Client: The target is bacterial NAD(P)H-dependent oxidoreductase subunit E.

Target sequence: MNGQPCVNTAPLDEILARYPASETALIQVLQDVHHAYHYLPCDVLVKVADALDVPLAKVFSVGTFYKAFSLVPQGRTIVRVCTGTACHIRGANRLIEEIERLLKIKSGETTEDMGFTIKTVNCVGACAMAPVVIVGERYHGSAEPAKVAKYIAEAEADHEN

Starting minibinder: GPRAERLNQINNTFDMLELFVKEENFSKKQKKILFKEIEKQRKKALKKPSKVAAYHEKALELIQELRAQN

Backbone model:
């Protein structure tokens, strides 16, 4: 209840309606839950376990096995900064500092309004485009600190719905 | 308000670790160690919510370490 839409329970009902009520749907259900809620909330996972007739411990084990899943609240938009060697040489640290300044959090943290989480990632395999910043699903190569505010503003506009 | 809801989400996140420990085949001694660590990290996360991921990961690391000893 941070005043944000992530506490809406209707998405879970829609997700569960898409799949058979069976263990075979577990991974697909968790993917849809993660997409809708931006992480795997405990009270949602309890309901998933019940709906699919799967022990909660198995739901948890699947949720922790895949690195793409988060069991802690994440921001609606994940900002990823590449810190591989090429990006570091080309100024990834300045990008991180500007993102941290704009969002008022440090790398690894999530904003108070749950809008953003900052993460660093190892080389993304695009050295010619270094430095790279990924905002949500949008890749920004040859990123500059001066352009970061625009990337963030675009994502904030998406949050207003 | 929004801070109270975030703290509730954090508590639920750590409650999930406790549920996992209760349902997994840990010894009574292992459960005591794990519940103590989970509570330690929960308290840190409640004091510094922006860092919840780091504190959660510390608790999860110990859970996985002791699970591997089984």
């Amino acid at each position: 209840m941070n005043g944000q839409p992530c506490v809406n329970t209707a998405p879970l009902d829609e997700i569960l309606a898409r799949y058979p009520a069976s263990e075979t749907a577990l991974i697909q259900v968790l993917q849809d839950v993660h997409h809708a809620y931006h992480y795997l909330p405990c009270d949602v996972l309890v309901k998933v376990a019940d709906a699919l007739d799967v022990p909660l411990a198995k739901v948890f084990s699947v949720g922790t096995f895949y690195k793409a899943f988060s069991l802690v609240p994440q921001g609606r938009t994940i900002v990823r900064v590449c810190t591989g060697t090429a990006c570091h040489i080309r100024g990834a640290n300045r990008l991180i500092e500007e993102i941290e300044r704009l969002l008022k959090i440090k790398s690894g943290e999530t904003t108070e309004d749950m809008g953003f989480t900052i993460k660093t990632v190892n080389c993304v395999g695009a050295c010619a485009m270094a430095p790279v910043v990924i905002v949500g699903e949008r890749y920004h190569g040859s990123a500059e600190p001066a352009k970061v505010a625009k990337y963030i503003a675009e994502a904030e506009a998406d949050h207003e719905n | 308000g929004p801070r109270a809801e975030r703290l509730n989400q954090i508590n639920n996140t750590f409650d999930m670790l406790e549920l996992f420990v209760k349902e997994e085949n840990f010894s009574k001694k292992q459960k005591k160690i794990l519940f103590k660590e989970i509570e330690k990290q929960r308290k840190k996360a409640l004091k510094k919510p922006s860092k919840v991921a780091a504190y959660h990961e510390k608790a999860l690391e110990l859970i996985q370490e002791l699970r591997a000893q089984n």

Consultant: Every structure and every effect on binding here is a computed prediction, not a measurement.

Client: The first trial changes the binder's G to M at position 1. What happens?

Consultant: It ranks about the same as the starting design. G1, at the binder's tip, has no steady contact with the target, while methionine reaches target M114. That added hydrophobic contact brings no predicted benefit, so glycine stays.

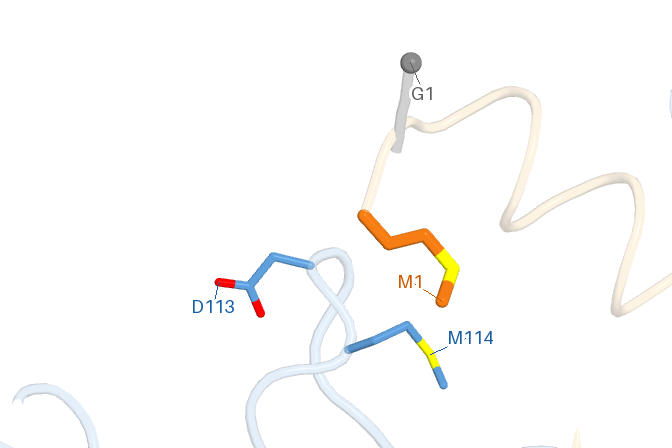
G to M at position 1 beside target D113 and M114, with the old side chain gray, the new one orange and target residues blue. The close-ups each come from a single predicted structure, whose polar contacts are dashed; the text counts only contacts that most of the models share.

Client: What about E to F at position 5?

Consultant: Predicted affinity is essentially unchanged. E5, in the binder's first helix, has no consistent partner, and phenylalanine only grazes target C6. The ring probably buries too little surface to matter, and it is not kept.

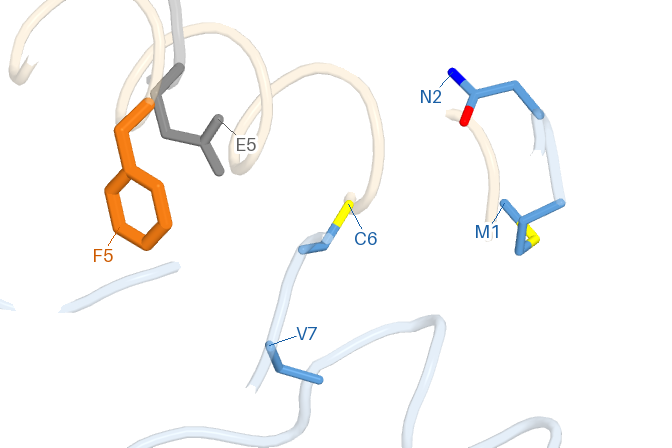
E to F at position 5, with target M1, N2, C6 and V7.

Client: Next come G to S at position 1, M to F at position 16 and H to Y at position 56.

Consultant: Together they rank level with the start and are set aside. Serine, like glycine, finds no steady partner. In the first helix, M16 lies against target C42, L45, L56 and F60; phenylalanine keeps this hydrophobic patch and adds L71. In the third helix, tyrosine covers target L71 and V72 as histidine does. Binder E23 loses its hydrogen bond to the backbone of target A57.

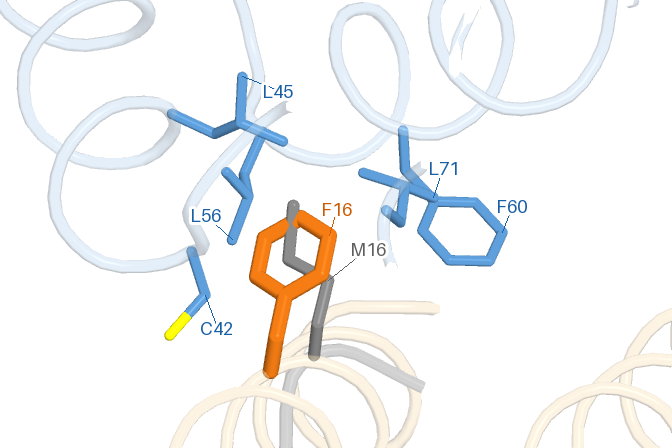
M to F at position 16, with target C42, L45, L56, F60 and L71.

Client: And R to S at position 6, Q to I at position 9 and K to N at position 51?

Consultant: That combination ranks worse. Binder R6 hydrogen-bonds to the backbone of target T110 and T111 and rests against M114, whereas serine only brushes E112 and M114. Isoleucine retains glutamine's contact with target P73, and asparagine, in a binder loop, mostly loses lysine's contact with target E109. New polar links from binder K48 and S50 to E109 do not rescue it. Shortening residue 6 may uncover useful surface, but this trial cannot separate the changes.

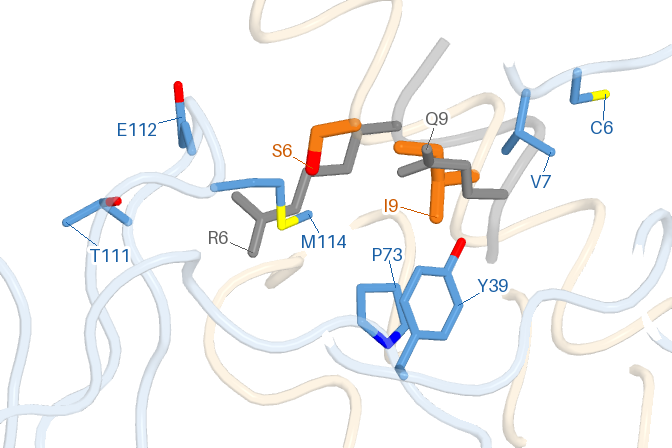
R to S at position 6 and Q to I at position 9, near target Y39, P73, T111, E112 and M114.

Client: How does E to Q at position 5 fare?

Consultant: The modelled interface is no better or worse. Neither side chain touches the target steadily, so the negative charge seems unimportant here. The start remains the best design so far.

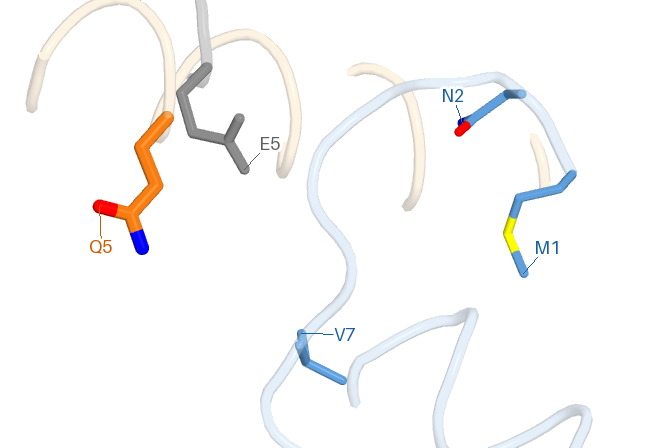
E to Q at position 5, with target M1, N2 and V7.

Client: What of E to Q at position 24, S to L at position 50 and R to I at position 67?

Consultant: They are predicted to weaken binding. The original residues sit at the fringe: loop residue E24 by target A57, loop residue S50 by target G108 to T110, and third-helix R67 by target S61. The variant cannot be placed reliably, so its contacts offer no explanation.

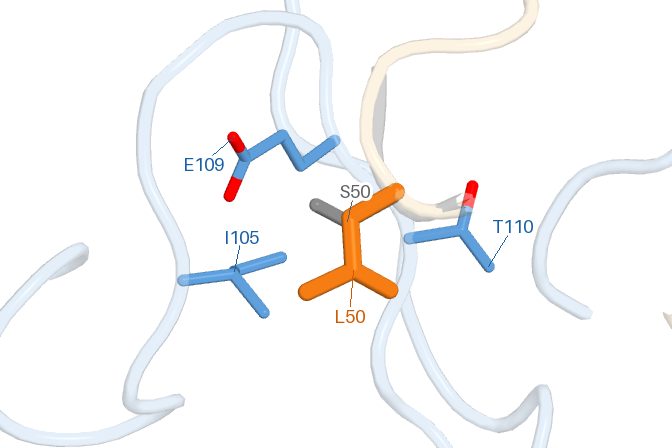
S to L at position 50, with target I105, E109 and T110.

Client: Now G to F at position 1, L to Y at position 17 and K to H at position 51?

Consultant: Predicted affinity falls sharply. Beforehand, binder L17 meets target F60, binder K51 meets target E109, and G1 is free. Afterwards, the binding arrangement is uncertain. A bulkier, more polar tyrosine might fit poorly beside F60, though any of the changes could contribute.

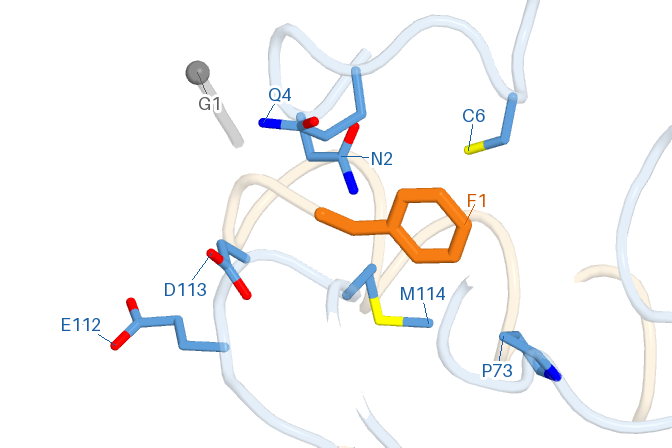
G to F at position 1, overlaid on the earlier pose near target P73, E112, D113 and M114.

Client: What does M to N at position 16 do?

Consultant: It ranks worse. Methionine's contacts with target C42, L45, L56 and F60 give way to a complex with no dependable geometry. Asparagine is shorter and polar, so it probably covers this greasy patch poorly.

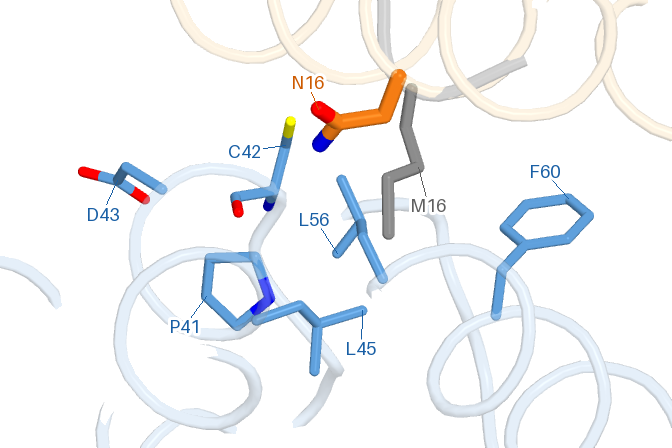
M to N at position 16, overlaid on the earlier pose near target C42, L45, L56 and F60.

Client: And M to F at position 16 by itself?

Consultant: Predicted affinity holds about steady. Phenylalanine meets the same target residues as methionine, while binder E23 loses its hydrogen bond to target A57. The patch seems to accept either a flexible hydrophobic chain or a ring. The best design so far is unchanged.

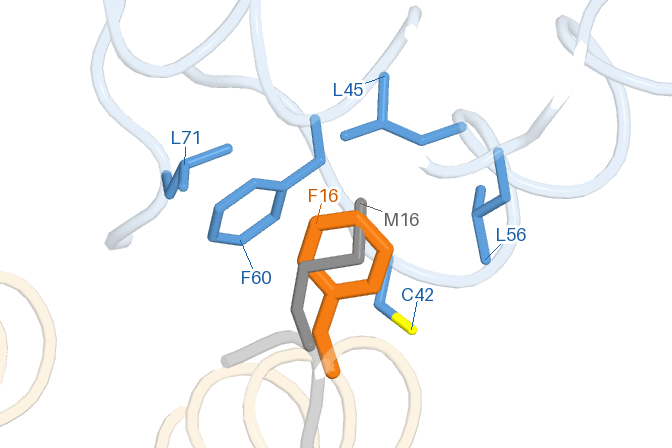
M to F at position 16, among target C42, L45, L56, F60 and L71.

Client: How about E to Y at position 5?

Consultant: The ranking hardly moves, and the change is dropped. Tyrosine leans on target P5, where glutamate has no steady contact. Aromatic rings often pair well with proline, but this position appears indifferent to the charged, polar and aromatic residues tried.

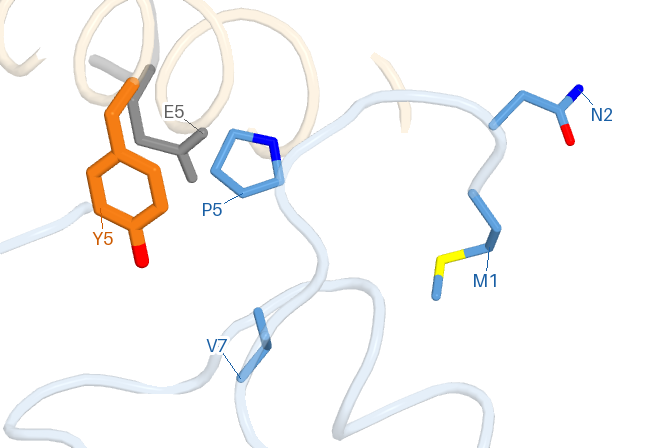
E to Y at position 5, with target M1, N2, P5 and V7.

Client: What happens with M to Q at position 16?

Consultant: The modelled interface deteriorates. Glutamine hydrogen-bonds to the backbone of target L40 and touches C42, F60 and L71, but gives up methionine's contacts with L45 and L56. Binder F20 and E23 also lose interactions with target A57, and binder L60 with target F60, although binder Q64 gains a hydrogen bond to target T64. The new bonds apparently cannot repay the cost of putting an amide in a hydrophobic site.

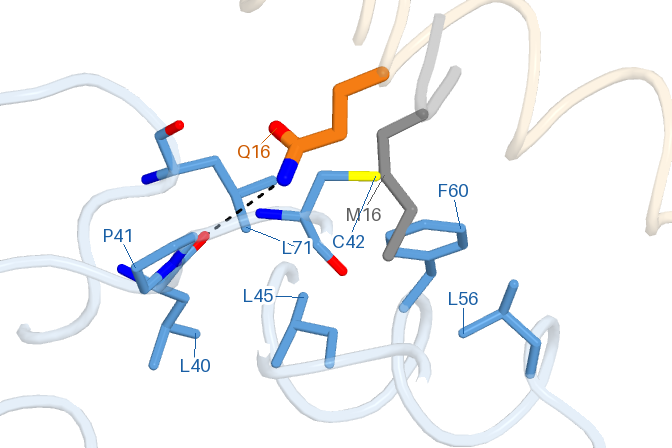
M to Q at position 16, near target L40, C42, L45, L56, F60 and L71.

Client: And A to E at position 53?

Consultant: This is predicted to weaken binding. A53, in the binder's third helix, lightly touches target V72 and G108. Glutamate presses against V72 and hydrogen-bonds to target Q74, while binder E23 loses its bond to target A57. Partly burying a charge beside valine may cost more than the new bond returns.

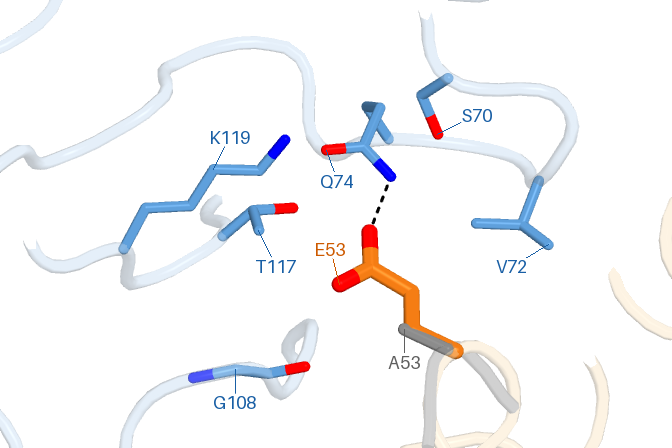
A to E at position 53, near target V72, Q74 and G108.

Client: What about K to N at position 51 alone?

Consultant: It ranks alongside the start, which is still the best design so far. Asparagine lies against target E109 as lysine does, so the positive charge seems dispensable. This suggests that the fourth trial's setback involves the changes at positions 6 or 9.

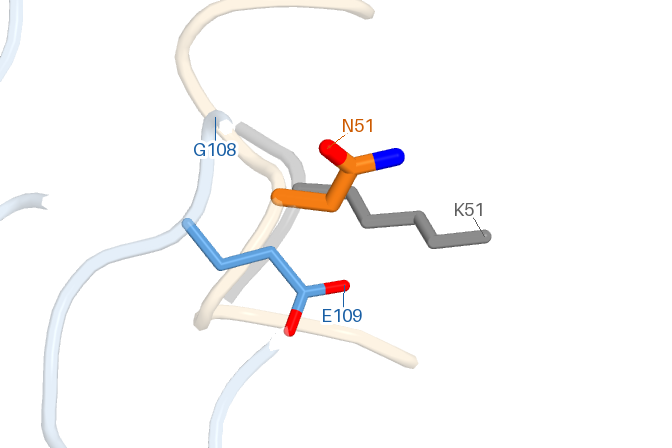
K to N at position 51, with target G108 and E109.

Client: How does R to M at position 6 fare?

Consultant: Predicted affinity rises, making this the best design so far. Arginine's hydrogen bonds to the backbone of target T110 and T111 disappear, and methionine settles against P73, T110 and M114. Nearby, binder P2 gains contact with target D113, and binder Q9 with target Y39 and M114. A long nonpolar chain appears to suit this proline and methionine surface better than a charged one. The change is carried forward.

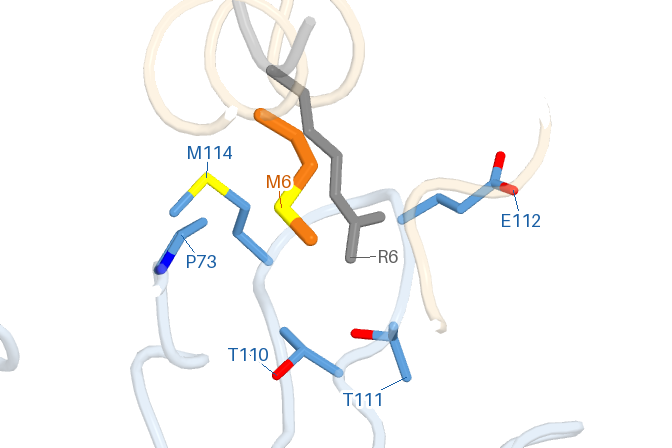
R to M at position 6, with target P73, T110, T111, E112 and M114.

Client: Next are L to W at position 17, V to L at position 52 and H to V at position 56.

Consultant: The result ranks far worse than the best design so far. In that design, binder L17 meets target F60, while binder V52 and H56 cover the target's loop from L71 to P73. The variant has no trustworthy placement. Enlarging two side chains and shrinking another may spoil the fit of both helices, but no single change can be blamed.

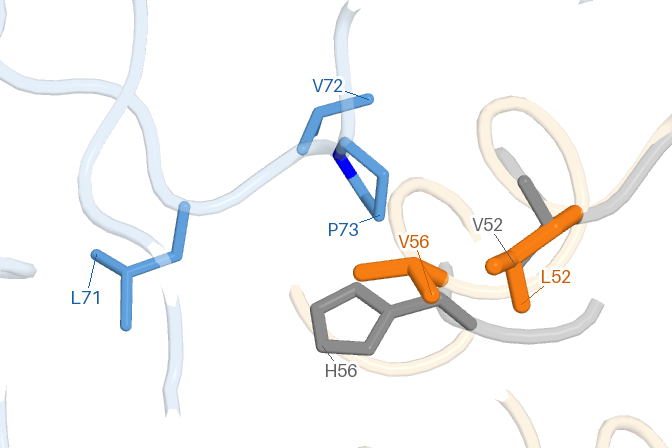
H to V at position 56 and V to L at position 52, with target L71, V72 and P73.

Client: And N to Y at position 8, Q to M at position 9 and F to E at position 20?

Consultant: The modelled interface deteriorates severely. Before the changes, binder N8 has no steady partner, Q9 touches target Y39, P73 and M114, and binder F20 covers target A57 and F60. Where the variant sits is unclear. Replacing a ring with a carboxylate against hydrophobic surface is a plausible cause, though it is not tested alone.

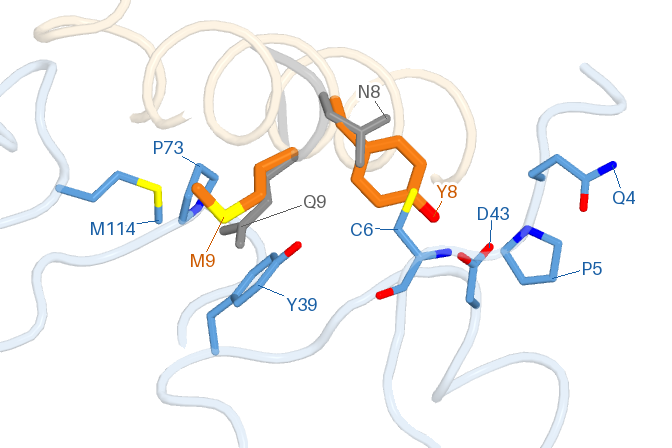
Q to M at position 9 and N to Y at position 8, overlaid on the earlier pose near target P5, C6, Y39, P73 and M114.

Client: What does Q to A at position 9 do?

Consultant: It is predicted to strengthen binding, and it joins M6 in the best design so far. Of glutamine's contacts with target Y39, P73 and M114, alanine retains only P73, so the contacts alone do not explain the gain. Alanine favors helices, and its small size may let the first helix seat comfortably without burying an amide.

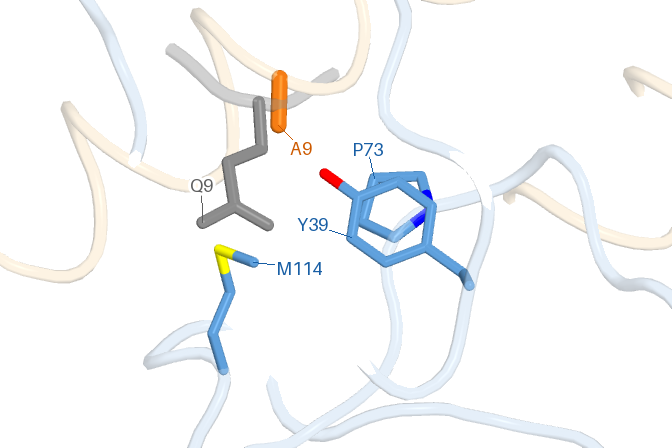
Q to A at position 9, with target Y39, P73 and M114.

Client: What about N to F at position 8, T to S at position 13 and M to F at position 16?

Consultant: The modelled interface improves, and all three are kept. Unlike the unengaged asparagine, F8 lies across target P5, C6 and V7. Serine preserves threonine's contact with target V72 and adds a hydrogen bond to the backbone of L71. Binder F16 retains target C42, L56 and F60 and adds L45 and L71.

Elsewhere, binder A9 reaches target Y39, and binder N12 meets target P41 and hydrogen-bonds to the backbone of C42. Binder L17 and E23 let go of target F60 and A57, respectively. Since F16 alone is neutral in the starting design, the gain may come from F8, S13 or the combination.

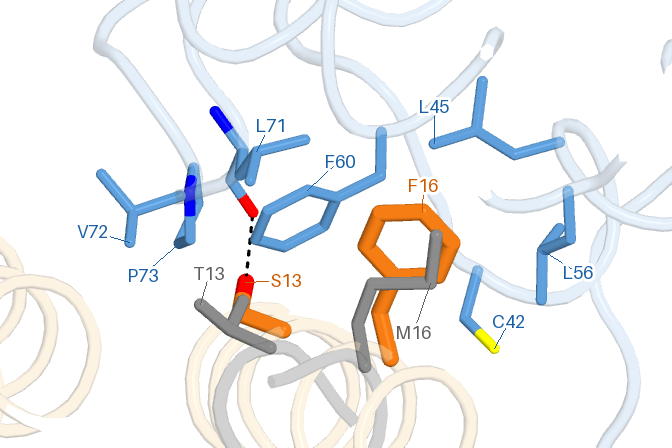
M to F at position 16 and T to S at position 13, near target C42, L45, L56, F60, L71 and V72.

Client: And I to V at position 10, D to E at position 15 and E to D at position 23?

Consultant: Predicted affinity falls, so none is kept. Old and new residues alike, all in the first helix, only skim target P73, C42 and L56, respectively. Binder M6 and P49 lose contact with target E112, hinting that these conservative changes shift the binder, but the cause is unclear.

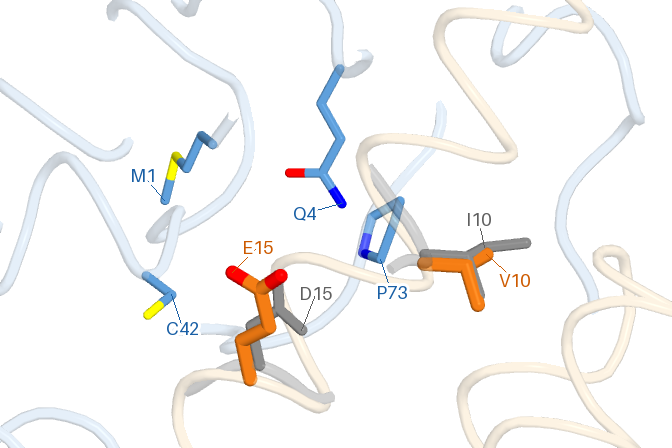
D to E at position 15 and I to V at position 10, with target M1, Q4, C42 and P73.

Client: Which design comes out best overall?

Consultant: The one combining R to M at position 6, N to F at position 8, Q to A at position 9, T to S at position 13 and M to F at position 16. It ranks far better than the start, and its interface is confidently predicted.

Final sequence: GPRAEMLFAINNSFDFLELFVKEENFSKKQKKILFKEIEKQRKKALKKPSKVAAYHEKALELIQELRAQN

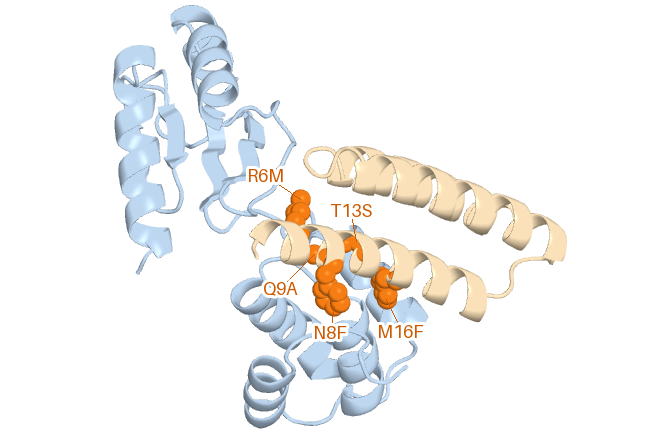
The whole final complex, with the target pale blue, the binder pale orange and side chains that differ from the start as orange spheres.

Client: So what does this target want from a binder?

Consultant: The predictions favor a largely hydrophobic face on the first helix. Position 16 needs a sizable nonpolar residue, methionine or phenylalanine, for the patch around target C42, L45, L56 and F60, with binder L19 and F20 extending the cover. Methionine is favored at position 6, against target P73 and M114, and small alanine at position 9. An aromatic residue at 8 and a backbone-bonding serine at 13 are supported as a set with F16. On the third helix, binder V52 and H56 hold the target's L71 to P73 loop, and binder L60 meets target F60 and T64.

The predictions argue against amides at position 16 and glutamate at 53, even when they add hydrogen bonds. Serine at 6, large aromatics at 17, charge at 20 and resized residues at 52 and 56 are suspect, though seen only alongside other changes. Extra contacts at positions 1 and 5 bring little predicted benefit.